# Side-chain replacements in a nanobody against a peptidase M28 domain protein

The site studied here mixes exposed aromatic and aliphatic side chains with acidic and basic ones, so a binder must cover nonpolar surface while accommodating charges of both signs. It belongs to a peptidase M28 domain-containing protein from a marine sediment metagenome, and the binder was a 125-residue nanobody. All structures and outcomes were computed from predicted interfaces, not measured.

Target sequence: MTTKYILEGKTPKPVDNILEWGRWFETADRKVAYTKMWLDVNVSTVFLGLDHSFGRGTPILFETMIFGGKQDDYQERYHTWEEAEVGHKQACILSEGNFFEFLYTLLKVAFGPRAKKGD

Starting nanobody: QVQLVESGGGSVQAGGSLRLSCAASGKIYRNSTIGWFRQAPGKEREGVAALLREDGLTYYADSVKGRFTVSLDNAKNTVYLQMNSLKPEDTALYYCAASPGSAHRLYDDENYAYWGQGTQVTVSA

Predicted structure:
Amino acid sequence: MTTKYILEGKTPKPVDNILEWGRWFETADRKVAYTKMWLDVNVSTVFLGLDHSFGRGTPILFETMIFGGKQDDYQERYHTWEEAEVGHKQACILSEGNFFEFLYTLLKVAFGPRAKKGD
Amino acid sequence: QVQLVESGGGSVQAGGSLRLSCAASGKIYRNSTIGWFRQAPGKEREGVAALLREDGLTYYADSVKGRFTVSLDNAKNTVYLQMNSLKPEDTALYYCAASPGSAHRLYDDENYAYWGQGTQVTVSA
């Protein structure tokens, strides 16, 4: 029963020694991708270092979250780095709707019935 | 937005103990990383401890292992740093910080979006 993994390059490797895992985790860069979107929306994809399937199937080792916007608290998890990269891009595309809604609203205010000159 | 407020700092003699509190208001994500950092005068800010909130895992810098303990009270939305066997070298301004999700690097302060104002800990010989 191992729930602990490190990364060698982009490949998760199981680690039996909890002290070895702890030292790696302490200093590791676990970022797969991070994208700063408009309007304080961020998309973050990380290597978890722990198997979130808890031994019940193919290890779940990567996660994307969206912070801010309509998809705040969005969470998707993946088995591989490559799946995580695809998932990150999909989350970014999903969050682009926040941009288009903001731009549409801004254009309505600027050029719609309320657009005015003077008092 | 998350607002963090530290408390519990103060002055103690070497060998003494203090417990710092970090009360959070607002939304803290389930998988947020909570970090404790400190900055002594004339030094760069350094990571001291981290808590992976979802997994309950805790990590400690080598200089504090065995002396400091992080704990979480979910009901109060408060993280604690229990500091035992304090040394003059532990004198610093202590901050709690929160990453929105899992921090990419545990002790890299750039990975933390939310910061408290800090609480002073002074340990006299």

Numbering is sequential along each chain and follows no antibody scheme. All replacements were in the nanobody's three binding loops, CDR1 to CDR3. Each variant was compared with its parent, the best design up to that point.

## 1. Leucine 57 to serine

Leu57 in CDR2 rested against target Trp21 and Leu50. Its replacement with serine produced weaker predicted binding. Serine kept no steady contact, and new polar contacts from binder Glu54 and Asp55 did not compensate. Lost nonpolar cover may have contributed in this parent, although contacts also shifted elsewhere.

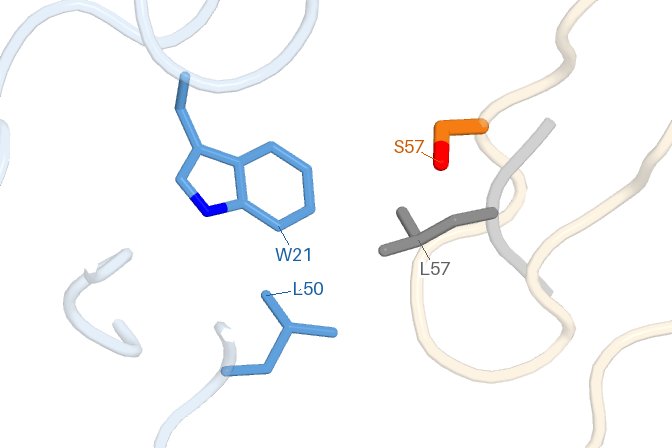
Leucine 57 to serine beside target Trp21 and Leu50, with the old side chain gray, the new one orange and target residues blue. The close-ups each come from a single predicted structure, whose polar contacts are dashed; the description keeps to bonds found in a majority of the models.

## 2. Arginine 105 to glycine

Arg105 in CDR3 lay against target Asp29 and formed a salt bridge with it. Glycine was predicted to be highly detrimental to binding. It only grazed target Ala28, and binder Lys27 and Lys65 each lost a salt bridge as well. Removing the charge pair, and perhaps loosening the loop, probably explained the decline.

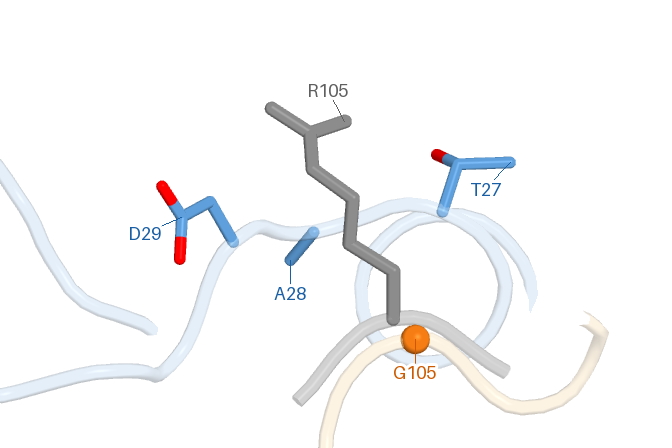
Arginine 105 to glycine, with target Thr27, Ala28 and Asp29.

## 3. Serine 102 to valine and alanine 103 to isoleucine

Both CDR3 residues hydrogen-bonded to target Arg30, Ala103 through its backbone. For the modelled complex, the double replacement sharply reduced affinity. Valine reached target Val46, but both hydrogen bonds disappeared, and binder His104 lost target Tyr34, Ser44 and Val46. Two β-branched residues may have displaced the loop, though neither was tested alone.

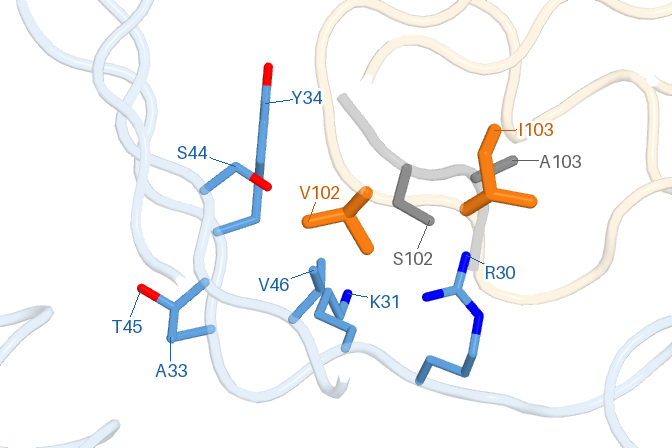
Serine 102 to valine and alanine 103 to isoleucine near target Arg30, Tyr34, Ser44 and Val46, with the parent laid onto the new pose.

## 4. Leucine 106 to isoleucine and tyrosine 107 to phenylalanine

In CDR3, Leu106 contacted target Phe25 and Tyr107 contacted target Glu26. Under these replacements, predicted affinity held steady. Isoleucine touched both target residues and phenylalanine stayed on Glu26, so similar shapes apparently served equally well. The parent was retained.

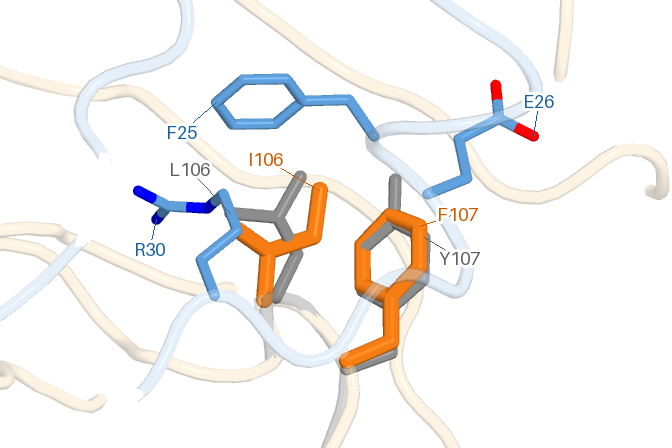
Leucine 106 to isoleucine and tyrosine 107 to phenylalanine, with target Phe25, Glu26 and Arg30.

## 5. Glutamate 54 to threonine

Glu54 in CDR2 formed a salt bridge with target Arg77 while lying near the like charge of target Glu63. The threonine variant fell far short of the parent in predicted binding. Threonine merely brushed target His52, suggesting that the salt bridge had been worth more than the repulsion cost.

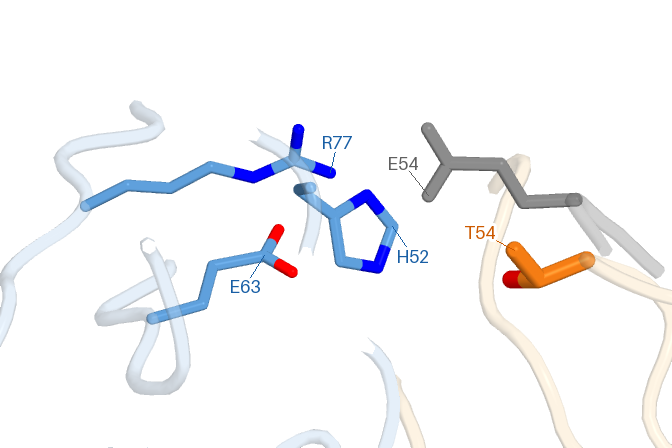
Glutamate 54 to threonine, with target His52, Glu63 and Arg77.

## 6. Aspartate 55 to tryptophan

Asp55 in CDR2 sat against target Leu50. Tryptophan here gave weaker computed binding. The indole kept Leu50 and added target His52 and Phe54, so the contacts did not explain the loss.

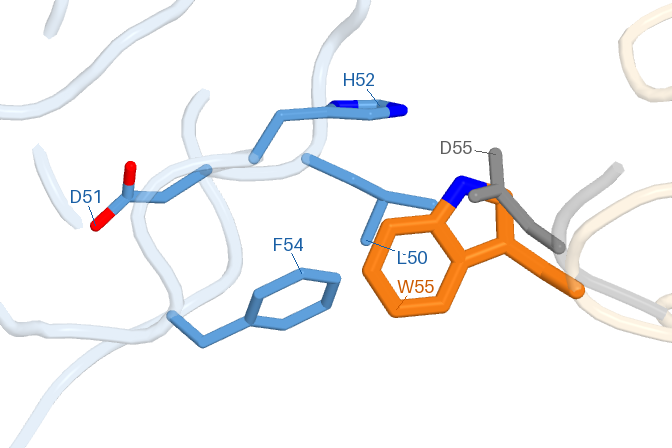
Aspartate 55 to tryptophan, with target Leu50, Asp51, His52 and Phe54.

## 7. Alanine 103 to lysine

Ala103 made a backbone hydrogen bond to target Arg30. Lysine was predicted to harm binding severely. The complex could not be modelled reliably, but a long cation beside an arginine may have caused crowding or repulsion.

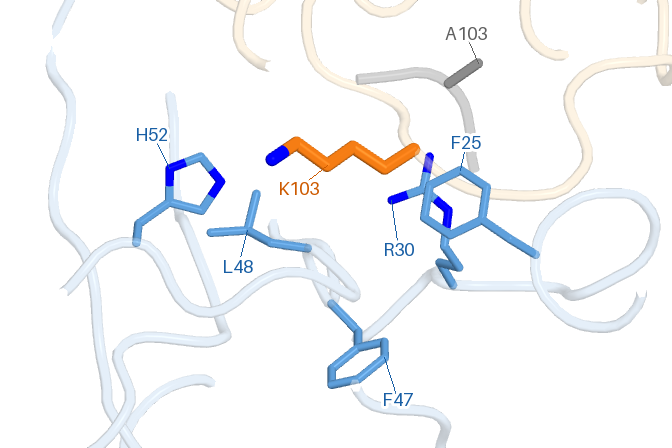
Alanine 103 to lysine, laid onto the parent's pose near target Phe25, Arg30, Phe47 and Leu48.

## 8. Arginine 105 to tyrosine

Arg105 was the charge partner of target Asp29. Tyrosine proved a strongly affinity-reducing change in the prediction. No dependable binding arrangement emerged. Together with the glycine result, this suggested that the position needed positive charge, for which bulk was no substitute.

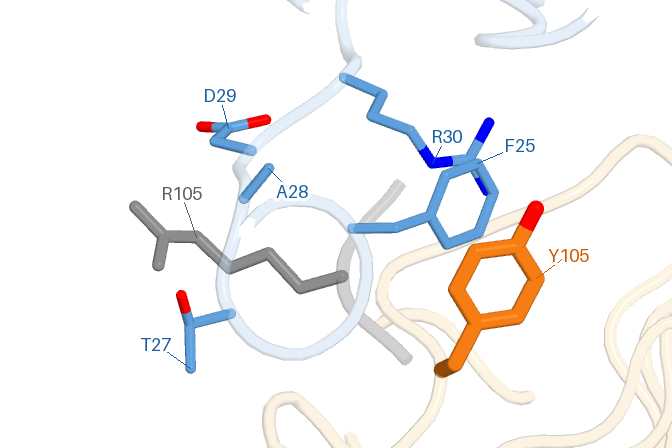
Arginine 105 to tyrosine, laid onto the parent's pose near target Phe25, Asp29 and Arg30.

## 9. Histidine 104 to phenylalanine

His104 in CDR3 lay against target Lys31, Tyr34 and Val46, hydrogen-bonded to target Ser44, and paired backbone to backbone with target Arg30. With phenylalanine, predicted affinity went up. Only the Ser44 bond was lost, and binder Ser102 gained contact with Val46. The less polar ring probably suited the largely nonpolar surroundings and cost less to remove from water. This variant became the parent.

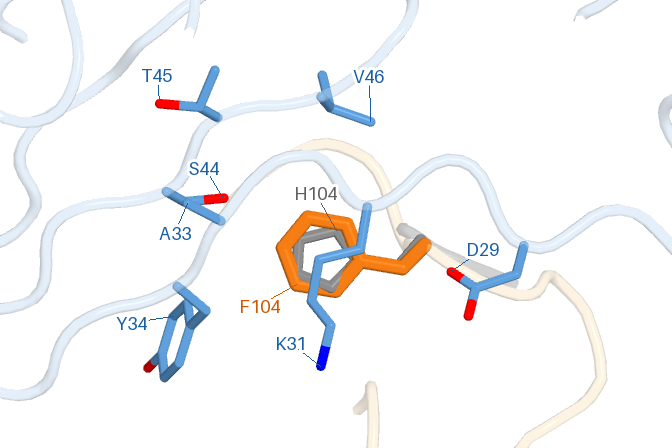
Histidine 104 to phenylalanine, with target Lys31, Tyr34, Ser44 and Val46.

## 10. Alanine 103 to glutamate

Ala103 still held its backbone bond to target Arg30. The glutamate variant greatly underperformed the parent in modelled binding. Its placement on the target was uncertain. Since both charges had now fared badly, limited space was a likelier cause than the sign of the charge.

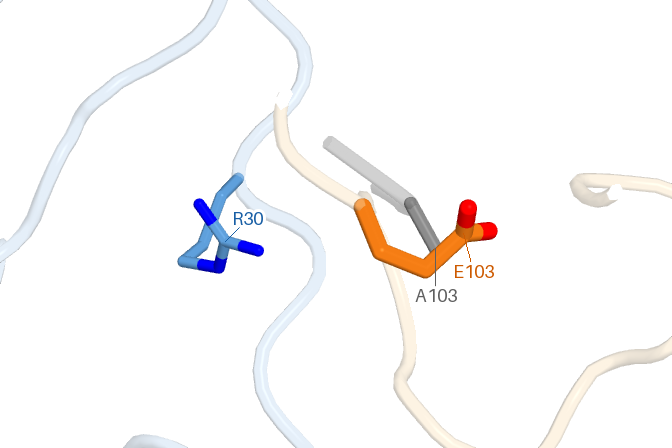
Alanine 103 to glutamate, with target Arg30.

## 11. Tyrosine 107 to aspartate

The ring of Tyr107 leaned on target Glu26. Aspartate produced much weaker predicted binding. No reliable complex was obtained, but the replacement removed the ring and plausibly brought two carboxylates together.

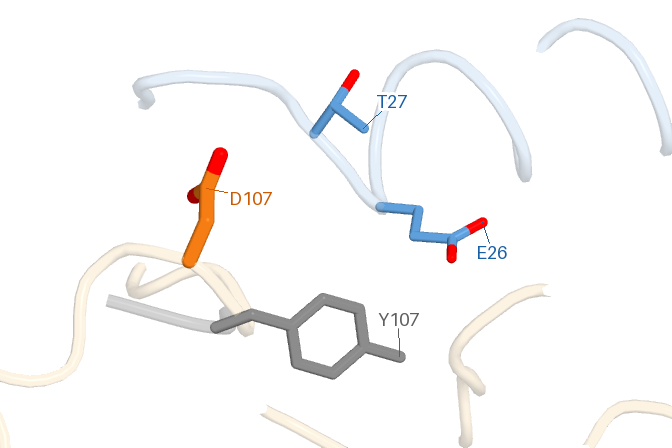
Tyrosine 107 to aspartate, laid onto the parent's pose near target Glu26 and Thr27.

## 12. Serine 102 to glycine

Ser102 hydrogen-bonded to target Arg30 and touched target Val46. In this binder, glycine was predicted to be very unfavorable for binding. It kept only marginal contact with Arg30. Having no side chain probably left Val46 less covered and the loop more flexible.

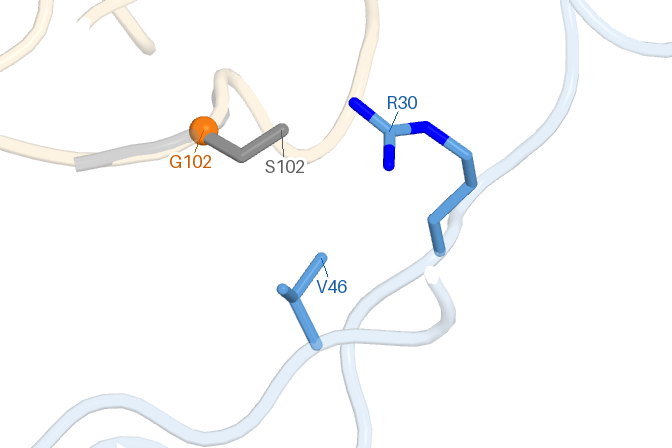
Serine 102 to glycine, with target Arg30 and Val46.

## 13. Arginine 30 to lysine

The binder's own Arg30, in CDR1, hydrogen-bonded to target Gln75. For the computed complex, lysine was an affinity-neutral change. It made no persistent contact, implying that the hydrogen bond contributed little. The parent was kept.

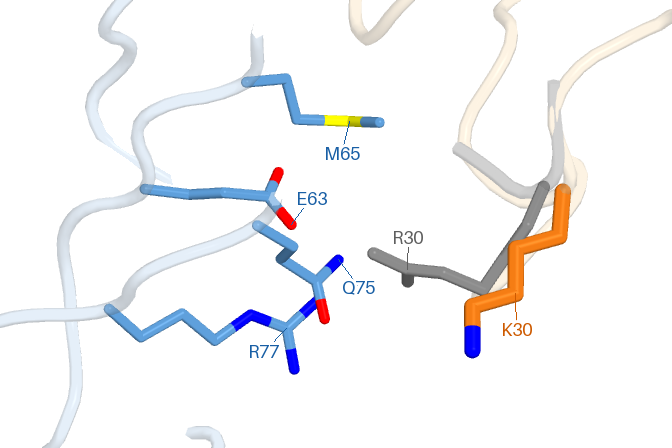
Binder arginine 30 to lysine, with target Glu63, Met65, Gln75 and Arg77.

## 14. Arginine 30 to threonine and tyrosine 107 to lysine

Binder Arg30 contacted target Gln75, and binder Tyr107 contacted target Glu26. Under the two replacements, predicted affinity dropped steeply. The variant had no trustworthy bound structure, although lysine might in principle have paired with Glu26. Loss of the ring would fit the aspartate result, but threonine could also have been responsible.

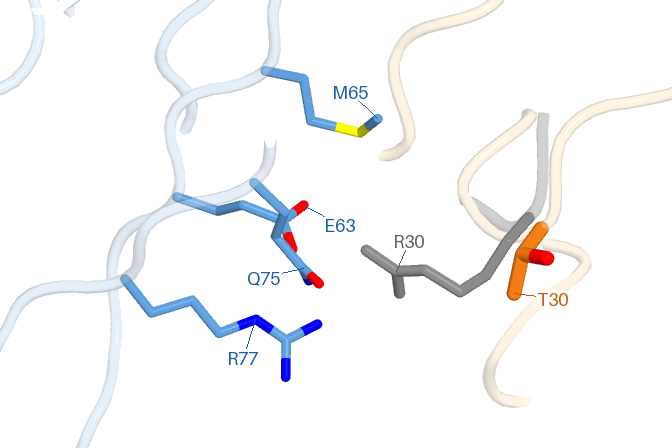
Binder arginine 30 to threonine, laid onto the parent's pose near target Glu63, Met65, Gln75 and Arg77.

## 15. Proline 100 to histidine and tyrosine 107 to phenylalanine

Pro100 in CDR3 rested on target Phe67, and Tyr107 on target Glu26. The binder with both replacements was predicted to outbind the parent. Each new residue kept the same partner, so the contacts left the gain unexplained. Histidine may have fitted the Phe67 ring better, but neither replacement was isolated. Both were carried into the new parent.

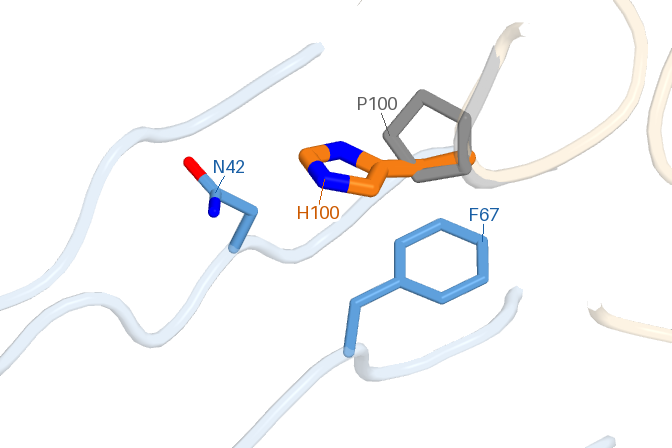
Proline 100 to histidine, with target Asn42 and Phe67.

## 16. Leucine 106 to proline

Leu106 covered target Phe25. Proline resulted in far weaker modelled binding. It only skimmed target Phe25 and Glu26, and binder Phe107 lost its Glu26 contact. Proline's short reach and constrained backbone probably disturbed both positions, which the isoleucine variant had not.

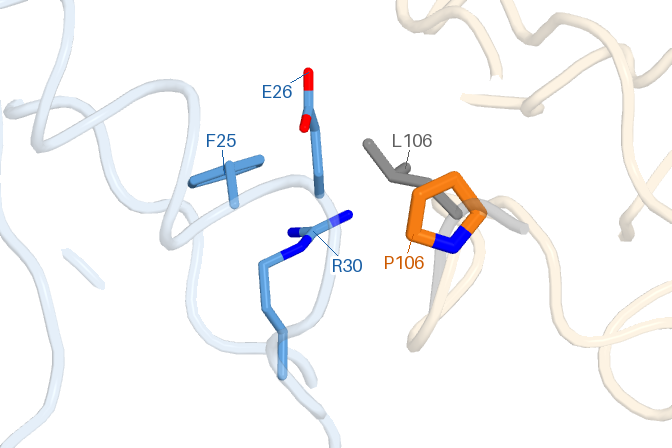
Leucine 106 to proline, with target Phe25, Glu26 and Arg30.

## 17. Arginine 30 to lysine and serine 102 to histidine

In this parent, binder Arg30 formed a salt bridge with target Glu63, bonded to target Gln75 and lay near the like charge of target Arg77. Binder Ser102 contacted target Arg30 and Val46. The pair of replacements was predicted to be neutral for binding. Lysine again made no lasting contact, while histidine gave up the hydrogen bond and lay against target Val46 and Leu48. That added contact may have offset the losses. Neither replacement was kept.

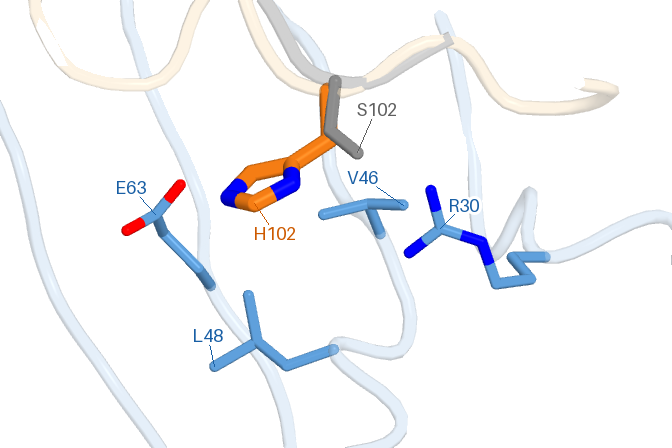
Serine 102 to histidine, with target Arg30, Val46, Leu48 and Glu63.

## 18. Leucine 57 to glycine

Leu57 now touched only target Trp21. Glycine left the computed affinity essentially unchanged. It made no stable contact, so leucine appeared dispensable here. The contrast with serine might reflect the Leu50 contact present in the starting design, or serine's own effects. The parent was retained.

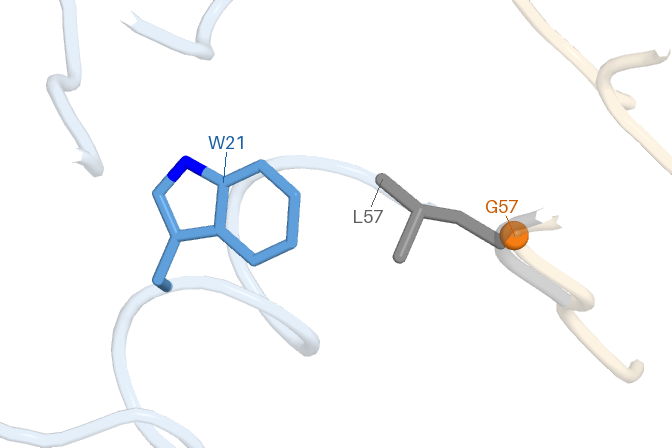
Leucine 57 to glycine, with target Trp21.

## The resulting design

The best design was variant 15, carrying histidine 104 to phenylalanine, proline 100 to histidine and tyrosine 107 to phenylalanine. It was predicted to bind far better than the starting nanobody, and its interface was modelled with confidence.

Final sequence: QVQLVESGGGSVQAGGSLRLSCAASGKIYRNSTIGWFRQAPGKEREGVAALLREDGLTYYADSVKGRFTVSLDNAKNTVYLQMNSLKPEDTALYYCAASHGSAFRLFDDENYAYWGQGTQVTVSA

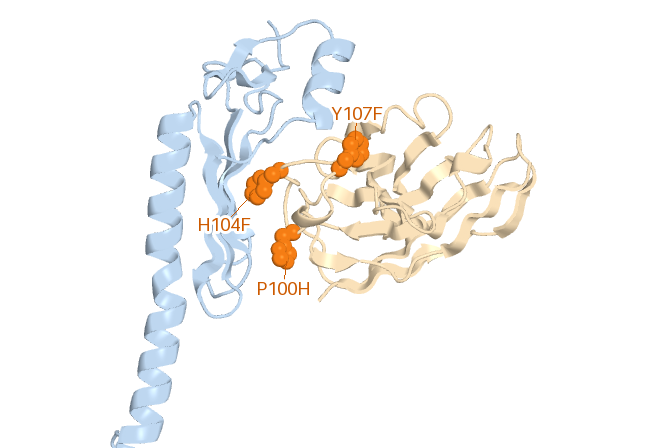
The final complex, with the target pale blue, the binder pale orange and the side chains that differ from the start as orange spheres.

## What the predictions favored

The predictions favored a CDR3 held closely against the target, with the backbone of binder residues 103 and 104 bonded to target Arg30. They preferred a small residue at 103 and phenylalanine over histidine at 104, against target Lys31, Tyr34 and Val46. Binder position 102 accepted serine or, in one double variant, histidine beside target Val46. A branched aliphatic residue at 106 suited target Phe25, and an aromatic ring at 107 suited target Glu26. Histidine at 100, on target Phe67, was favored in combination with phenylalanine at 107.

Two salt bridges appeared important: binder Arg105 with target Asp29, and binder Glu54 with target Arg77. Binder position 30 tolerated lysine, and position 57 tolerated glycine in the last parent, though not serine in the first. The predictions argued against removing either bridge, and against large side chains at 103, glycine at 102, proline at 106, exchanging the ring at 107 for a charge, and tryptophan at 55 despite its extra contacts.